# Reading a Mixed Surface: Nanobody Swaps on a YkuS Family Protein

How does one binder satisfy acids, small greasy patches and a proline-bearing loop all at once? That is the problem posed by this site on a YkuS family protein from *Sporosarcina* (the sequence may be one domain of it). One helix presents the acids E11 and D12, then T15, A16, A19 and the positively charged R20. Beside it lie the loop residues Q8, P9 and Y10, and a second stretch with T63, I64, E65 and V68.

The binder is a nanobody of 117 residues. Every structure and every outcome below was computed, not measured in a laboratory. Residues are numbered sequentially along each chain shown, not by an antibody scheme.

Target sequence: MKRIAIEQPYEDVATALQARGYETKMFNSDEDVKGYDIGVVRAINEGNTQEFDFPVVSMRGMTIEEAVDAVEHKANLMQ

Starting nanobody: QVQLQESGGGLVQPGGSLRLSCAASGSIDSEYSTGWYRQAPGKQREPVAISFSSGGEIYAEPVKGRFTISRDNAQNKVYLQMNSLKPEDTAVYYCWLFQRSTGSSSWGQGTQVTVSS

Co-folded model of the target and the binder:
Amino acid sequence: MKRIAIEQPYEDVATALQARGYETKMFNSDEDVKGYDIGVVRAINEGNTQEFDFPVVSMRGMTIEEAVDAVEHKANLMQ
Amino acid sequence: QVQLQESGGGLVQPGGSLRLSCAASGSIDSEYSTGWYRQAPGKQREPVAISFSSGGEIYAEPVKGRFTISRDNAQNKVYLQMNSLKPEDTAVYYCWLFQRSTGSSSWGQGTQVTVSS
Repeated sequence: MKRIAIEQPYEDVATALQARGYETKMFNSDEDVKGYDIGVVRAINEGNTQEFDFPVVSMRGMTIEEAVDAVEHKANLMQ
Repeated sequence: QVQLQESGGGLVQPGGSLRLSCAASGSIDSEYSTGWYRQAPGKQREPVAISFSSGGEIYAEPVKGRFTISRDNAQNKVYLQMNSLKPEDTAVYYCWLFQRSTGSSSWGQGTQVTVSS
């Protein structure tokens, strides 16, 4: 089961991913986030300078459904 | 602050149907995602169905094809139509509302659904 880190305030994306069977954890931009397989962030290189040890999906320019699909696609490639 | 109140729970036989309603005290227009969670005894609360502010819907796999979420923004109501109910659907069902602009979520008090012969 893949573990997904989701940047605030995208709790709705987290809920959708939980419904799809993923373990999710919300984080704030100022938190150090480790031990996850995939991240969902507001925007890559915008307001958040943290480097991630895992691939991320940016919410910029995406609907929630598109972001959930993108996470699932990345998760399937890791199998 | 938006307040939520669920109704429509009850006792139903396996294979039966129920329609849950959730009344919101304020607008639930395009700024809100809405959804239903459930919590069975001894288990963690889990999402069941989500209707996004952008118009999409997602269902948990155990309920897909049997449950339908809908919303009536004019009346500030969210519904969950539950068909082909099974004993494993027995839980307290919670309405959930999320406004991304504020990061605020609201929960109802829950309504009991019991599926038993």

In the starting model, the nanobody's third binding loop (CDR3) sets W96 and F98 against the target's E11 and D12, while R100 forms a salt bridge with D12. The second loop (CDR2) places F52 and I58 on greasier ground. Each step makes two swaps in the template, the best design so far, and a pair replaces the template only if it is predicted to bind better.

## Step 1: F52L with G103Y

Quick sanity check on F52L plus G103Y: predicted gain, loss, or wash?

Prediction: Gain. The pair becomes the new template.

In CDR2, F52 touched the target's A16 and I64; L52 keeps I64 and adds E65. In CDR3, G103 only grazed P9, whereas Y103 rests firmly against it. S33 loses its hydrogen bond to D12, but S54 gains one to E65. One likely reason is that glycine has no side chain, so tyrosine adds surface against P9.

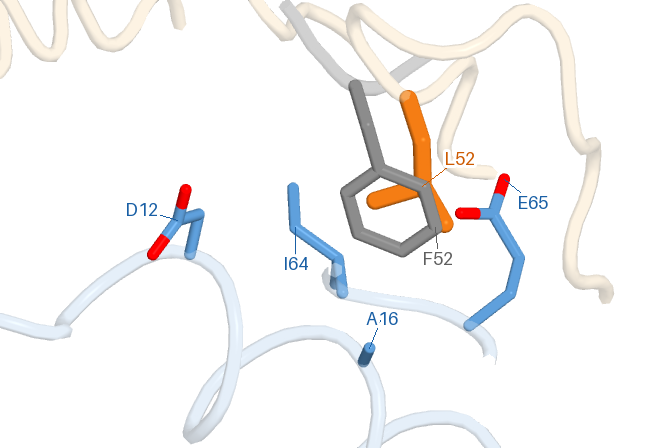
Close-up of F52L, with the old side chain gray, the new one orange, and the target's D12, A16, I64 and E65 blue. Dashes in these pictures mark polar contacts in a single prediction; only those that persist from model to model count as bonds in the text.

## Step 2: I58N with Y103L

True or false: I58N together with Y103L is predicted to strengthen binding to the target.

Prediction: False; binding gets far weaker. The template stays.

I58, at the end of CDR2, lies against the target's A16, A19 and R20. N58 keeps A16 and gains a hydrogen bond to R20, but loses A19. L103 still meets P9, and S54 loses its hydrogen bond to E65. A polar amide probably suits the alanine-lined spot poorly, though Y103L may share the blame.

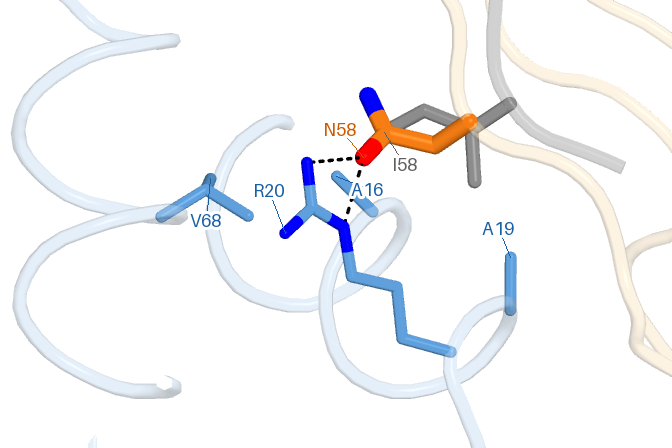
Close-up of I58N beside the target's A16, A19, R20 and V68.

## Step 3: S54G with G56P

Does the S54G and G56P pair tend to improve or spoil predicted binding to the target?

Prediction: It seems to do neither. The template stays.

Both positions are in CDR2, near the target's E65. S54 had a hydrogen bond to E65, and G54 has no lasting contact. G56 made its own hydrogen bond to E65 through its backbone; P56 merely leans on that residue. L52 picks up contact with A16. The modelled hydrogen bonds to E65 may therefore be worth little here, or the new contacts may offset their loss.

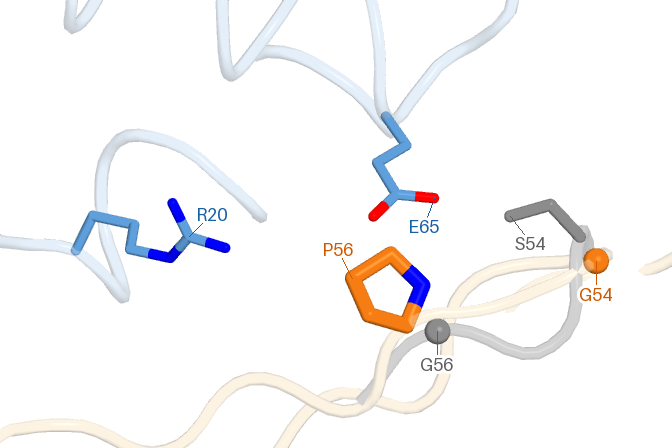
Close-up of S54G and G56P near the target's R20 and E65.

## Step 4: Y103T with S105Q

Quick sanity check on Y103T plus S105Q: predicted gain, loss, or wash?

Prediction: Loss. The template stays.

Both residues are in CDR3. T103 still touches the target's P9, as Y103 did. S105 had a hydrogen bond to E11, while Q105 scarcely reaches it. Elsewhere, R100 gains P9, I58 loses A19 and W96 loses D12. These mixed changes don't single out a cause.

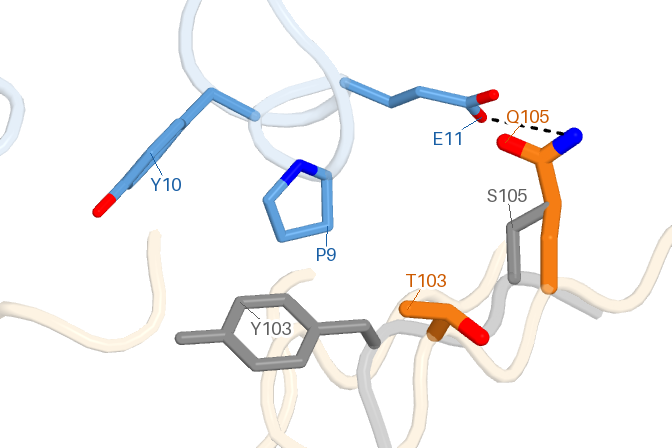
Close-up of Y103T and S105Q near the target's P9, Y10 and E11.

## Step 5: F98L with R100K

True or false: F98L together with R100K is predicted to strengthen binding to the target.

Prediction: False; binding gets weaker. The template stays.

In CDR3, L98 keeps F98's contacts with the target's E11 and D12. K100 keeps R100's salt bridge with D12 but gives up Y10. S33 regains its hydrogen bond to D12, yet I58 loses A19 and W96 loses T15. Charge alone seems not to be enough: lysine lacks arginine's broad, flat end group, which fits the lost contact with Y10. The pair does not show which swap costs more.

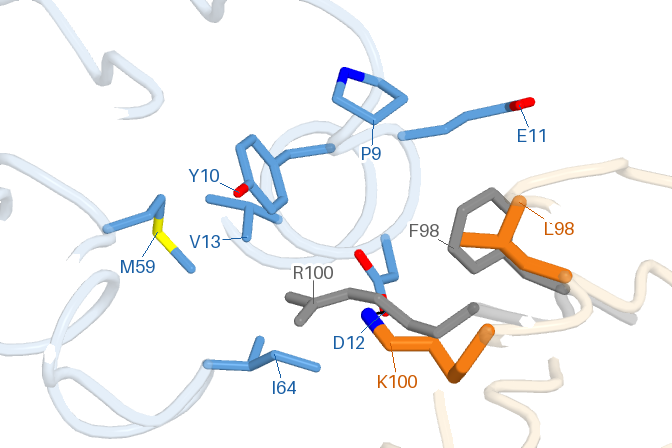
Close-up of F98L and R100K around the target's Y10, E11 and D12.

## Step 6: W96Q with Y103V

Does the W96Q and Y103V pair tend to improve or spoil predicted binding to the target?

Prediction: It tends to spoil it, and by a wide margin. The template stays.

W96, in CDR3, lies against the target's D12 and T15, and Y103 covers P9. The model cannot place the variant reliably, so its new contacts can't be read. Glutamine lacks tryptophan's large aromatic surface, a plausible source of trouble, but Y103V changes at the same time.

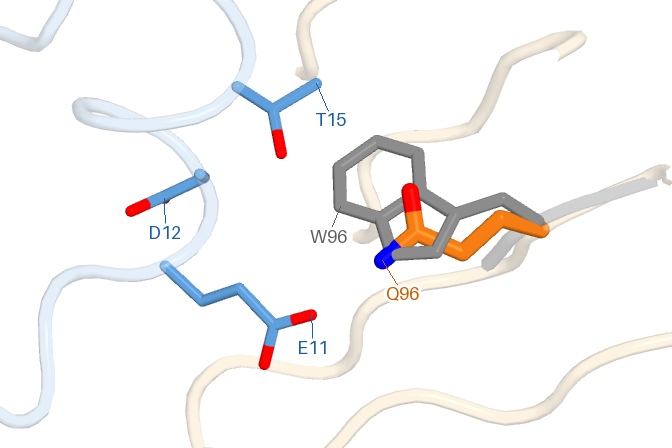
Close-up of W96Q, laid onto the earlier design's pose, beside the target's E11, D12 and T15.

## Step 7: I58V with Y103N

Quick sanity check on I58V plus Y103N: predicted gain, loss, or wash?

Prediction: Gain. V58 and N103 join L52 in the new template.

V58 only brushes the target's A16, A19 and R20, where I58 made fuller contact. N103 still meets P9. Nearby, W96 moves from D12 to E11, R100 gains P9, and S105 loses its hydrogen bond to E11. The contact changes don't really account for the gain. Valine does stay greasy while being slimmer, which may suit this spot.

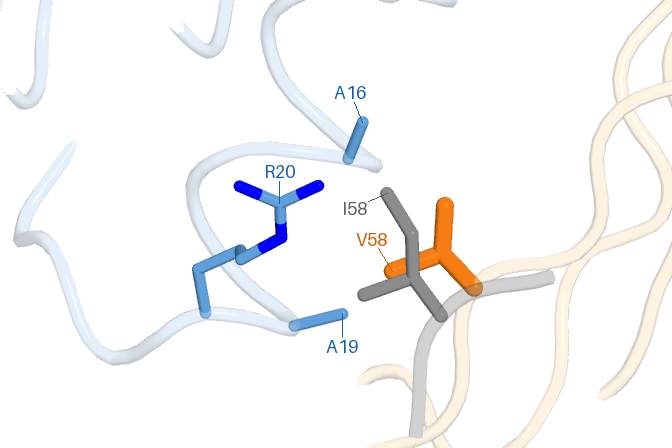
Close-up of I58V beside the target's A16, A19 and R20.

## Step 8: L52D with G56S

True or false: L52D together with G56S is predicted to strengthen binding to the target.

Prediction: True, binding improves. D52 and S56 enter the template, alongside V58 and N103.

In CDR2, L52 touched the target's I64. D52 keeps that contact and adds a hydrogen bond to I64's backbone. G56 used its own backbone to bond with E65; S56 instead uses its side chain to bond with E65's backbone, and also touches T63. S33 regains D12, while W96 loses a hydrogen bond to E11. Polar side chains probably suit the exposed backbone here, but the two swaps can't be credited separately.

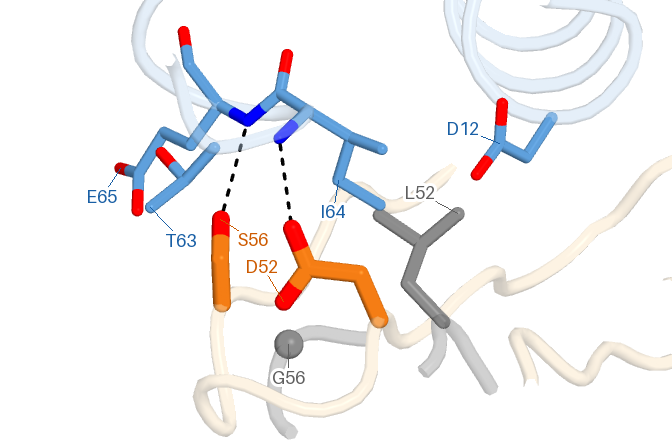
Close-up of L52D and G56S near the target's D12, T63, I64 and E65.

## Step 9: D52L with S56I

Does the D52L and S56I pair tend to improve or spoil predicted binding to the target?

Prediction: It tends to spoil it badly. The template stays.

L52 touches the target's D12 and I64 but lacks D52's hydrogen bond to the I64 backbone. I56 barely meets E65, losing both T63 and the bond to E65's backbone. S33 also lets go of D12. Purely greasy side chains cannot replace those side-chain hydrogen bonds, which is a likely reason for the drop.

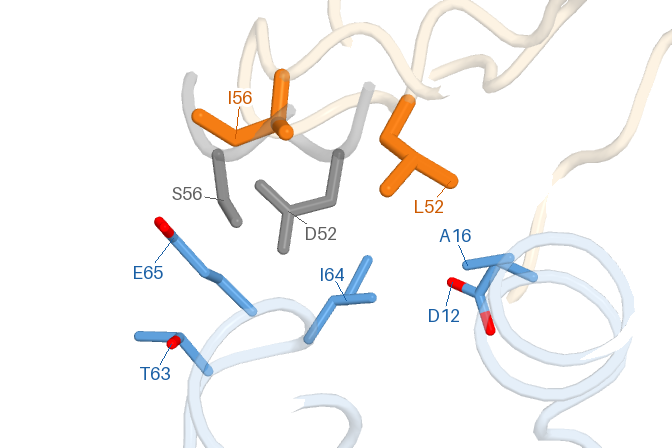
Close-up of D52L and S56I near the target's D12, A16, T63, I64 and E65.

## Step 10: D52T with Y59W

Quick sanity check on D52T plus Y59W: predicted gain, loss, or wash?

Prediction: Loss, and a large one. The template stays.

T52 still touches the target's I64 but no longer bonds to its backbone. At the edge of CDR2, W59 grazes A19 and R20 just as Y59 did. S56 loses T63 and its hydrogen bond to the backbone of E65, and I50 trades I64 for D12. Touching I64 without the hydrogen bond seems insufficient, though Y59W could also contribute.

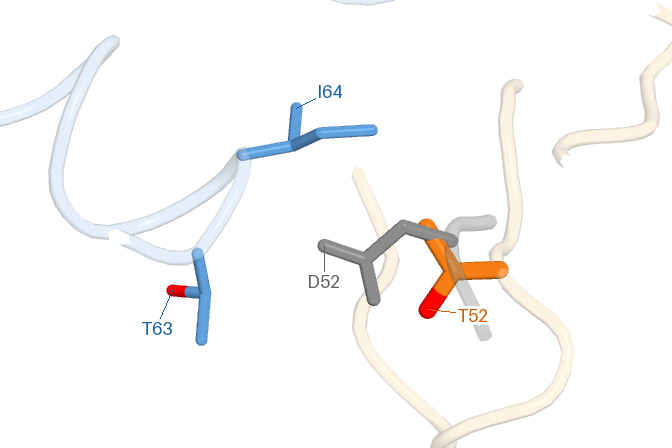
Close-up of D52T beside the target's T63 and I64.

## Step 11: S33K with V58E

True or false: S33K together with V58E is predicted to strengthen binding to the target.

Prediction: False; binding gets far weaker. The template stays.

S33, in the first loop (CDR1), touches and hydrogen-bonds to the target's D12. V58 now sits against A16, R20, I64 and E65. With both swapped, the model finds no dependable placement, so no new contacts can be described. Putting glutamate's charge beside greasy A16 and I64 is probably costly, even with R20 close by, but S33K is not cleared.

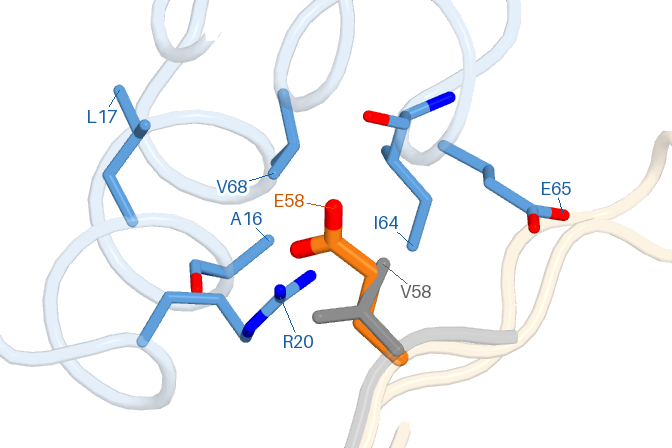
Close-up of V58E, laid onto the earlier design's pose, near the target's A16, R20, I64 and E65.

## Step 12: S54F with N103G

Does the S54F and N103G pair tend to improve or spoil predicted binding to the target?

Prediction: It tends to spoil it. The template stays.

In CDR2, S54 only skims the target's T63, while F54 makes real contact with it. In CDR3, N103 hydrogen-bonds to Q8 and touches P9; G103 holds on to neither. Without a side chain, glycine has little to offer this loop. That is a reasonable explanation, though S54F changes too.

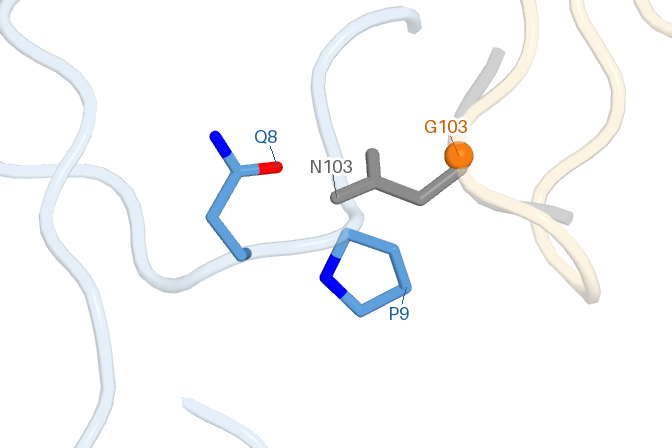
Close-up of N103G beside the target's Q8 and P9.

## Step 13: D52F with N103G

Quick sanity check on D52F plus N103G: predicted gain, loss, or wash?

Prediction: Loss, and a large one. The template stays.

F52 spreads over the target's D12, A16 and I64, but D52's hydrogen bond to I64's backbone is gone. G103 just grazes P9 and loses Q8. S56 gives up T63 and the backbone of E65 for a different hydrogen bond to E65. More greasy contact evidently doesn't make up for what disappears, and the lost polar bond at position 52 may be part of the reason.

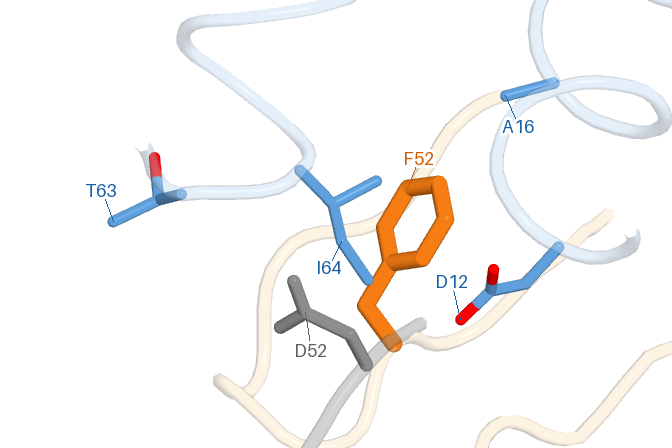
Close-up of D52F near the target's D12, A16, T63 and I64.

## Step 14: D52Y with F98H

True or false: D52Y together with F98H is predicted to strengthen binding to the target.

Prediction: False; binding gets far weaker. The template stays.

D52 bonds to the backbone of the target's I64, and F98 covers P9, E11 and D12. The variant has no trustworthy placement, so what Y52 and H98 would touch is unknown. Tyrosine is polar at its tip but far bulkier than aspartate, and that size may not fit. F98H could be just as much to blame.

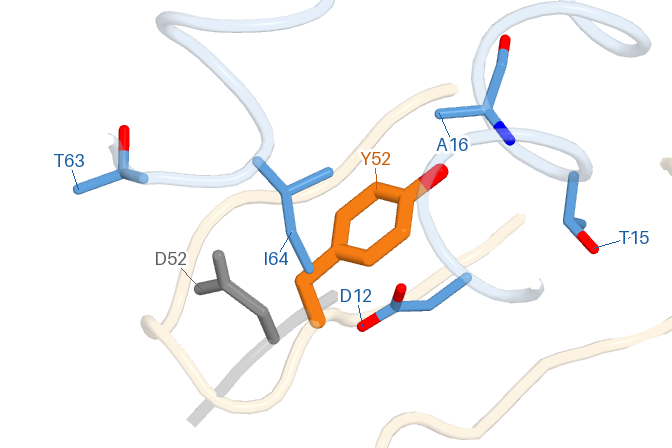
Close-up of D52Y near the target's D12, T15, A16, T63 and I64.

## Step 15: D52W with S56M

Does the D52W and S56M pair tend to improve or spoil predicted binding to the target?

Prediction: It tends to spoil it badly. The template stays.

Both swaps fall in CDR2, where D52 and S56 bond to the backbones of the target's I64 and E65. Again the model settles on no reliable placement. Two compact polar side chains give way to larger, greasier ones, a likely mismatch here, but the pair doesn't say which matters more.

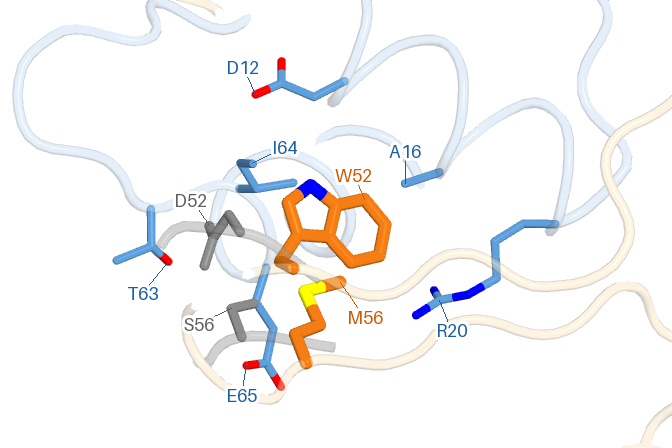
Close-up of D52W and S56M near the target's D12, T63, I64 and E65.

## Step 16: W96N with F98K

Quick sanity check on W96N plus F98K: predicted gain, loss, or wash?

Prediction: Loss. The template stays.

W96 covers the target's E11, D12 and T15; N96 keeps no lasting contact. K98 stays on E11 and D12 and forms a salt bridge with E11, but leaves P9. N103 also loses its hydrogen bond to Q8. The new charge pairing apparently doesn't repay the lost aromatic surface.

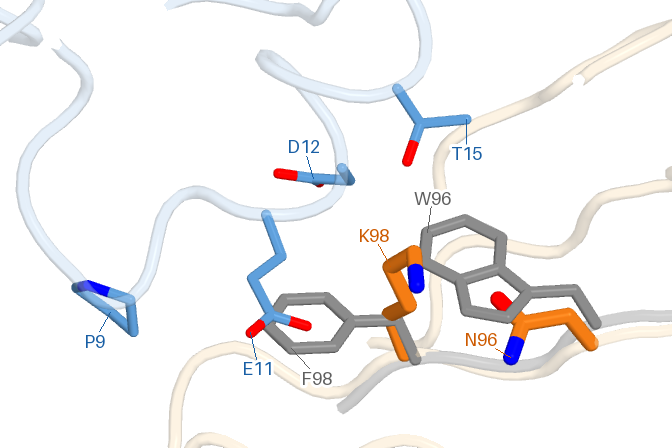
Close-up of W96N and F98K near the target's P9, E11, D12 and T15.

## Step 17: V58I with W96K

True or false: V58I together with W96K is predicted to strengthen binding to the target.

Prediction: False; binding gets weaker. The template stays.

I58 keeps all of V58's contacts and adds the target's V68. K96 forms a salt bridge with E11 in place of W96's broad contact with E11, D12 and T15. S56 loses T63 and its bond to E65's backbone. Since position 58 gains contact, the lost tryptophan surface is the likelier problem, though not a proven one.

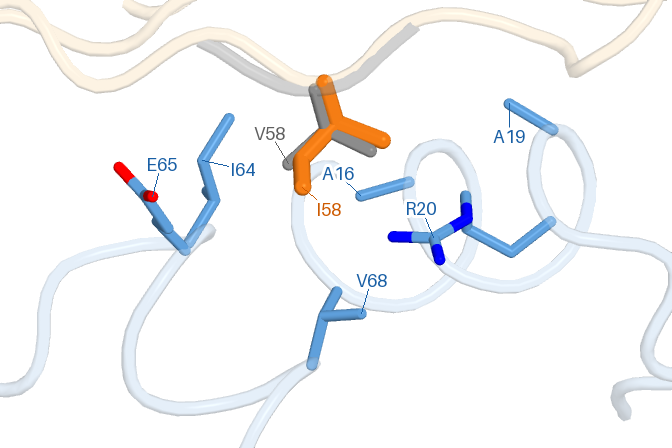
Close-up of V58I near the target's A16, R20, I64, E65 and V68.

## Step 18: F98V with N103L

Does the F98V and N103L pair tend to improve or spoil predicted binding to the target?

Prediction: It seems to do neither. The template stays.

V98 keeps only the target's D12, dropping P9 and E11. L103 gives up N103's hydrogen bond to Q8 but lies against both Q8 and P9, and R100 gains P9 as well. The added greasy contact around P9 may balance what F98 leaves behind.

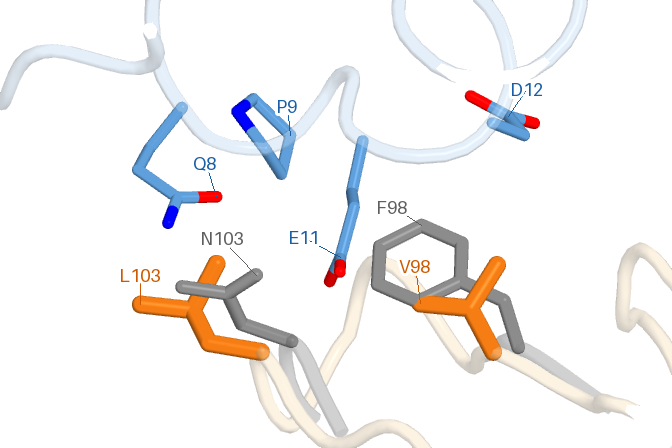
Close-up of F98V and N103L near the target's Q8, P9, E11 and D12.

## Step 19: S33I with N103L

Quick sanity check on S33I plus N103L: predicted gain, loss, or wash?

Prediction: Loss, and a large one. The template stays.

I33 still touches the target's D12 but loses the hydrogen bond. L103 stays on P9 without N103's bond to Q8, and W96 lets go of E11. N103L was also half of the neutral pair in step 18, so suspicion falls on S33I: a greasy side chain can't answer an acid as serine does. No step tests it alone.

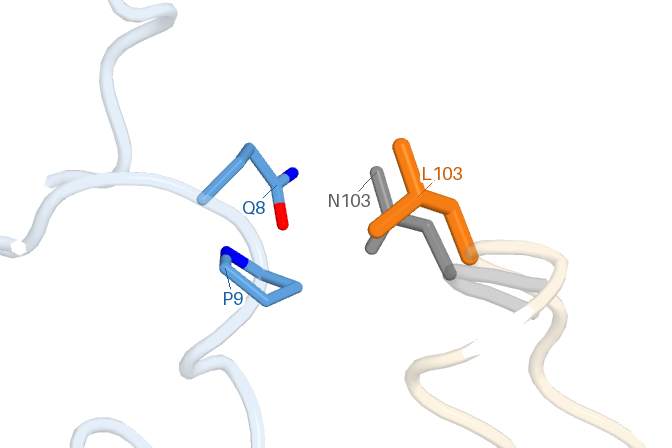
Close-up of N103L beside the target's Q8 and P9.

## The design that remains

The best design is the template from step 8. It differs from the start by F52D, G56S, I58V and G103N, and is predicted to bind far better than the starting nanobody.

Final nanobody: QVQLQESGGGLVQPGGSLRLSCAASGSIDSEYSTGWYRQAPGKQREPVAISDSSGSEVYAEPVKGRFTISRDNAQNKVYLQMNSLKPEDTAVYYCWLFQRSTNSSSWGQGTQVTVSS

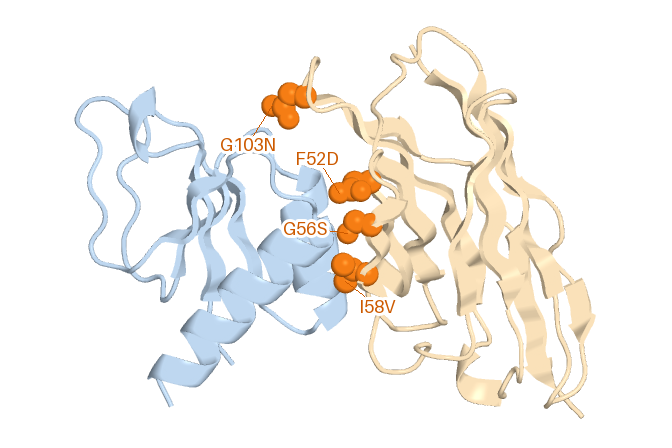
The whole final complex, with the target pale blue, the binder pale orange, and the side chains that differ from the start shown as orange spheres.

## What this target wants from a binder

Every step changed two residues, so these lessons are what the predictions favor, not proof about single swaps.

Facing the target's E11, D12 and T15, the predictions favor a broad aromatic at binder position 96. Glutamine, asparagine and lysine all appeared in losing pairs, even when lysine gained a salt bridge. Position 98 also favors a greasy side chain, preferably phenylalanine; valine was tolerated in one pair. Arginine at 100 combines charge for D12 with contact to Y10, and lysine kept only the charge. Serine at 33 suits D12, while lysine and isoleucine both came with large losses.

Along the target's T63, I64 and E65, compact polar side chains do best. Aspartate at 52 and serine at 56 bond to the target's backbone. Leucine, threonine, phenylalanine, tyrosine and tryptophan at 52 all came with large losses, as did isoleucine and methionine at 56. Position 58, near A16 and R20, wants a modest greasy side chain such as valine; avoid asparagine and glutamate there.

At 103, asparagine reaches both Q8 and P9. Glycine is best avoided, while leucine remains unsettled. Y37, P47, I50 and A60 were never swapped, but they hold steady contacts around T15, A16 and A19, so keeping them is the cautious choice.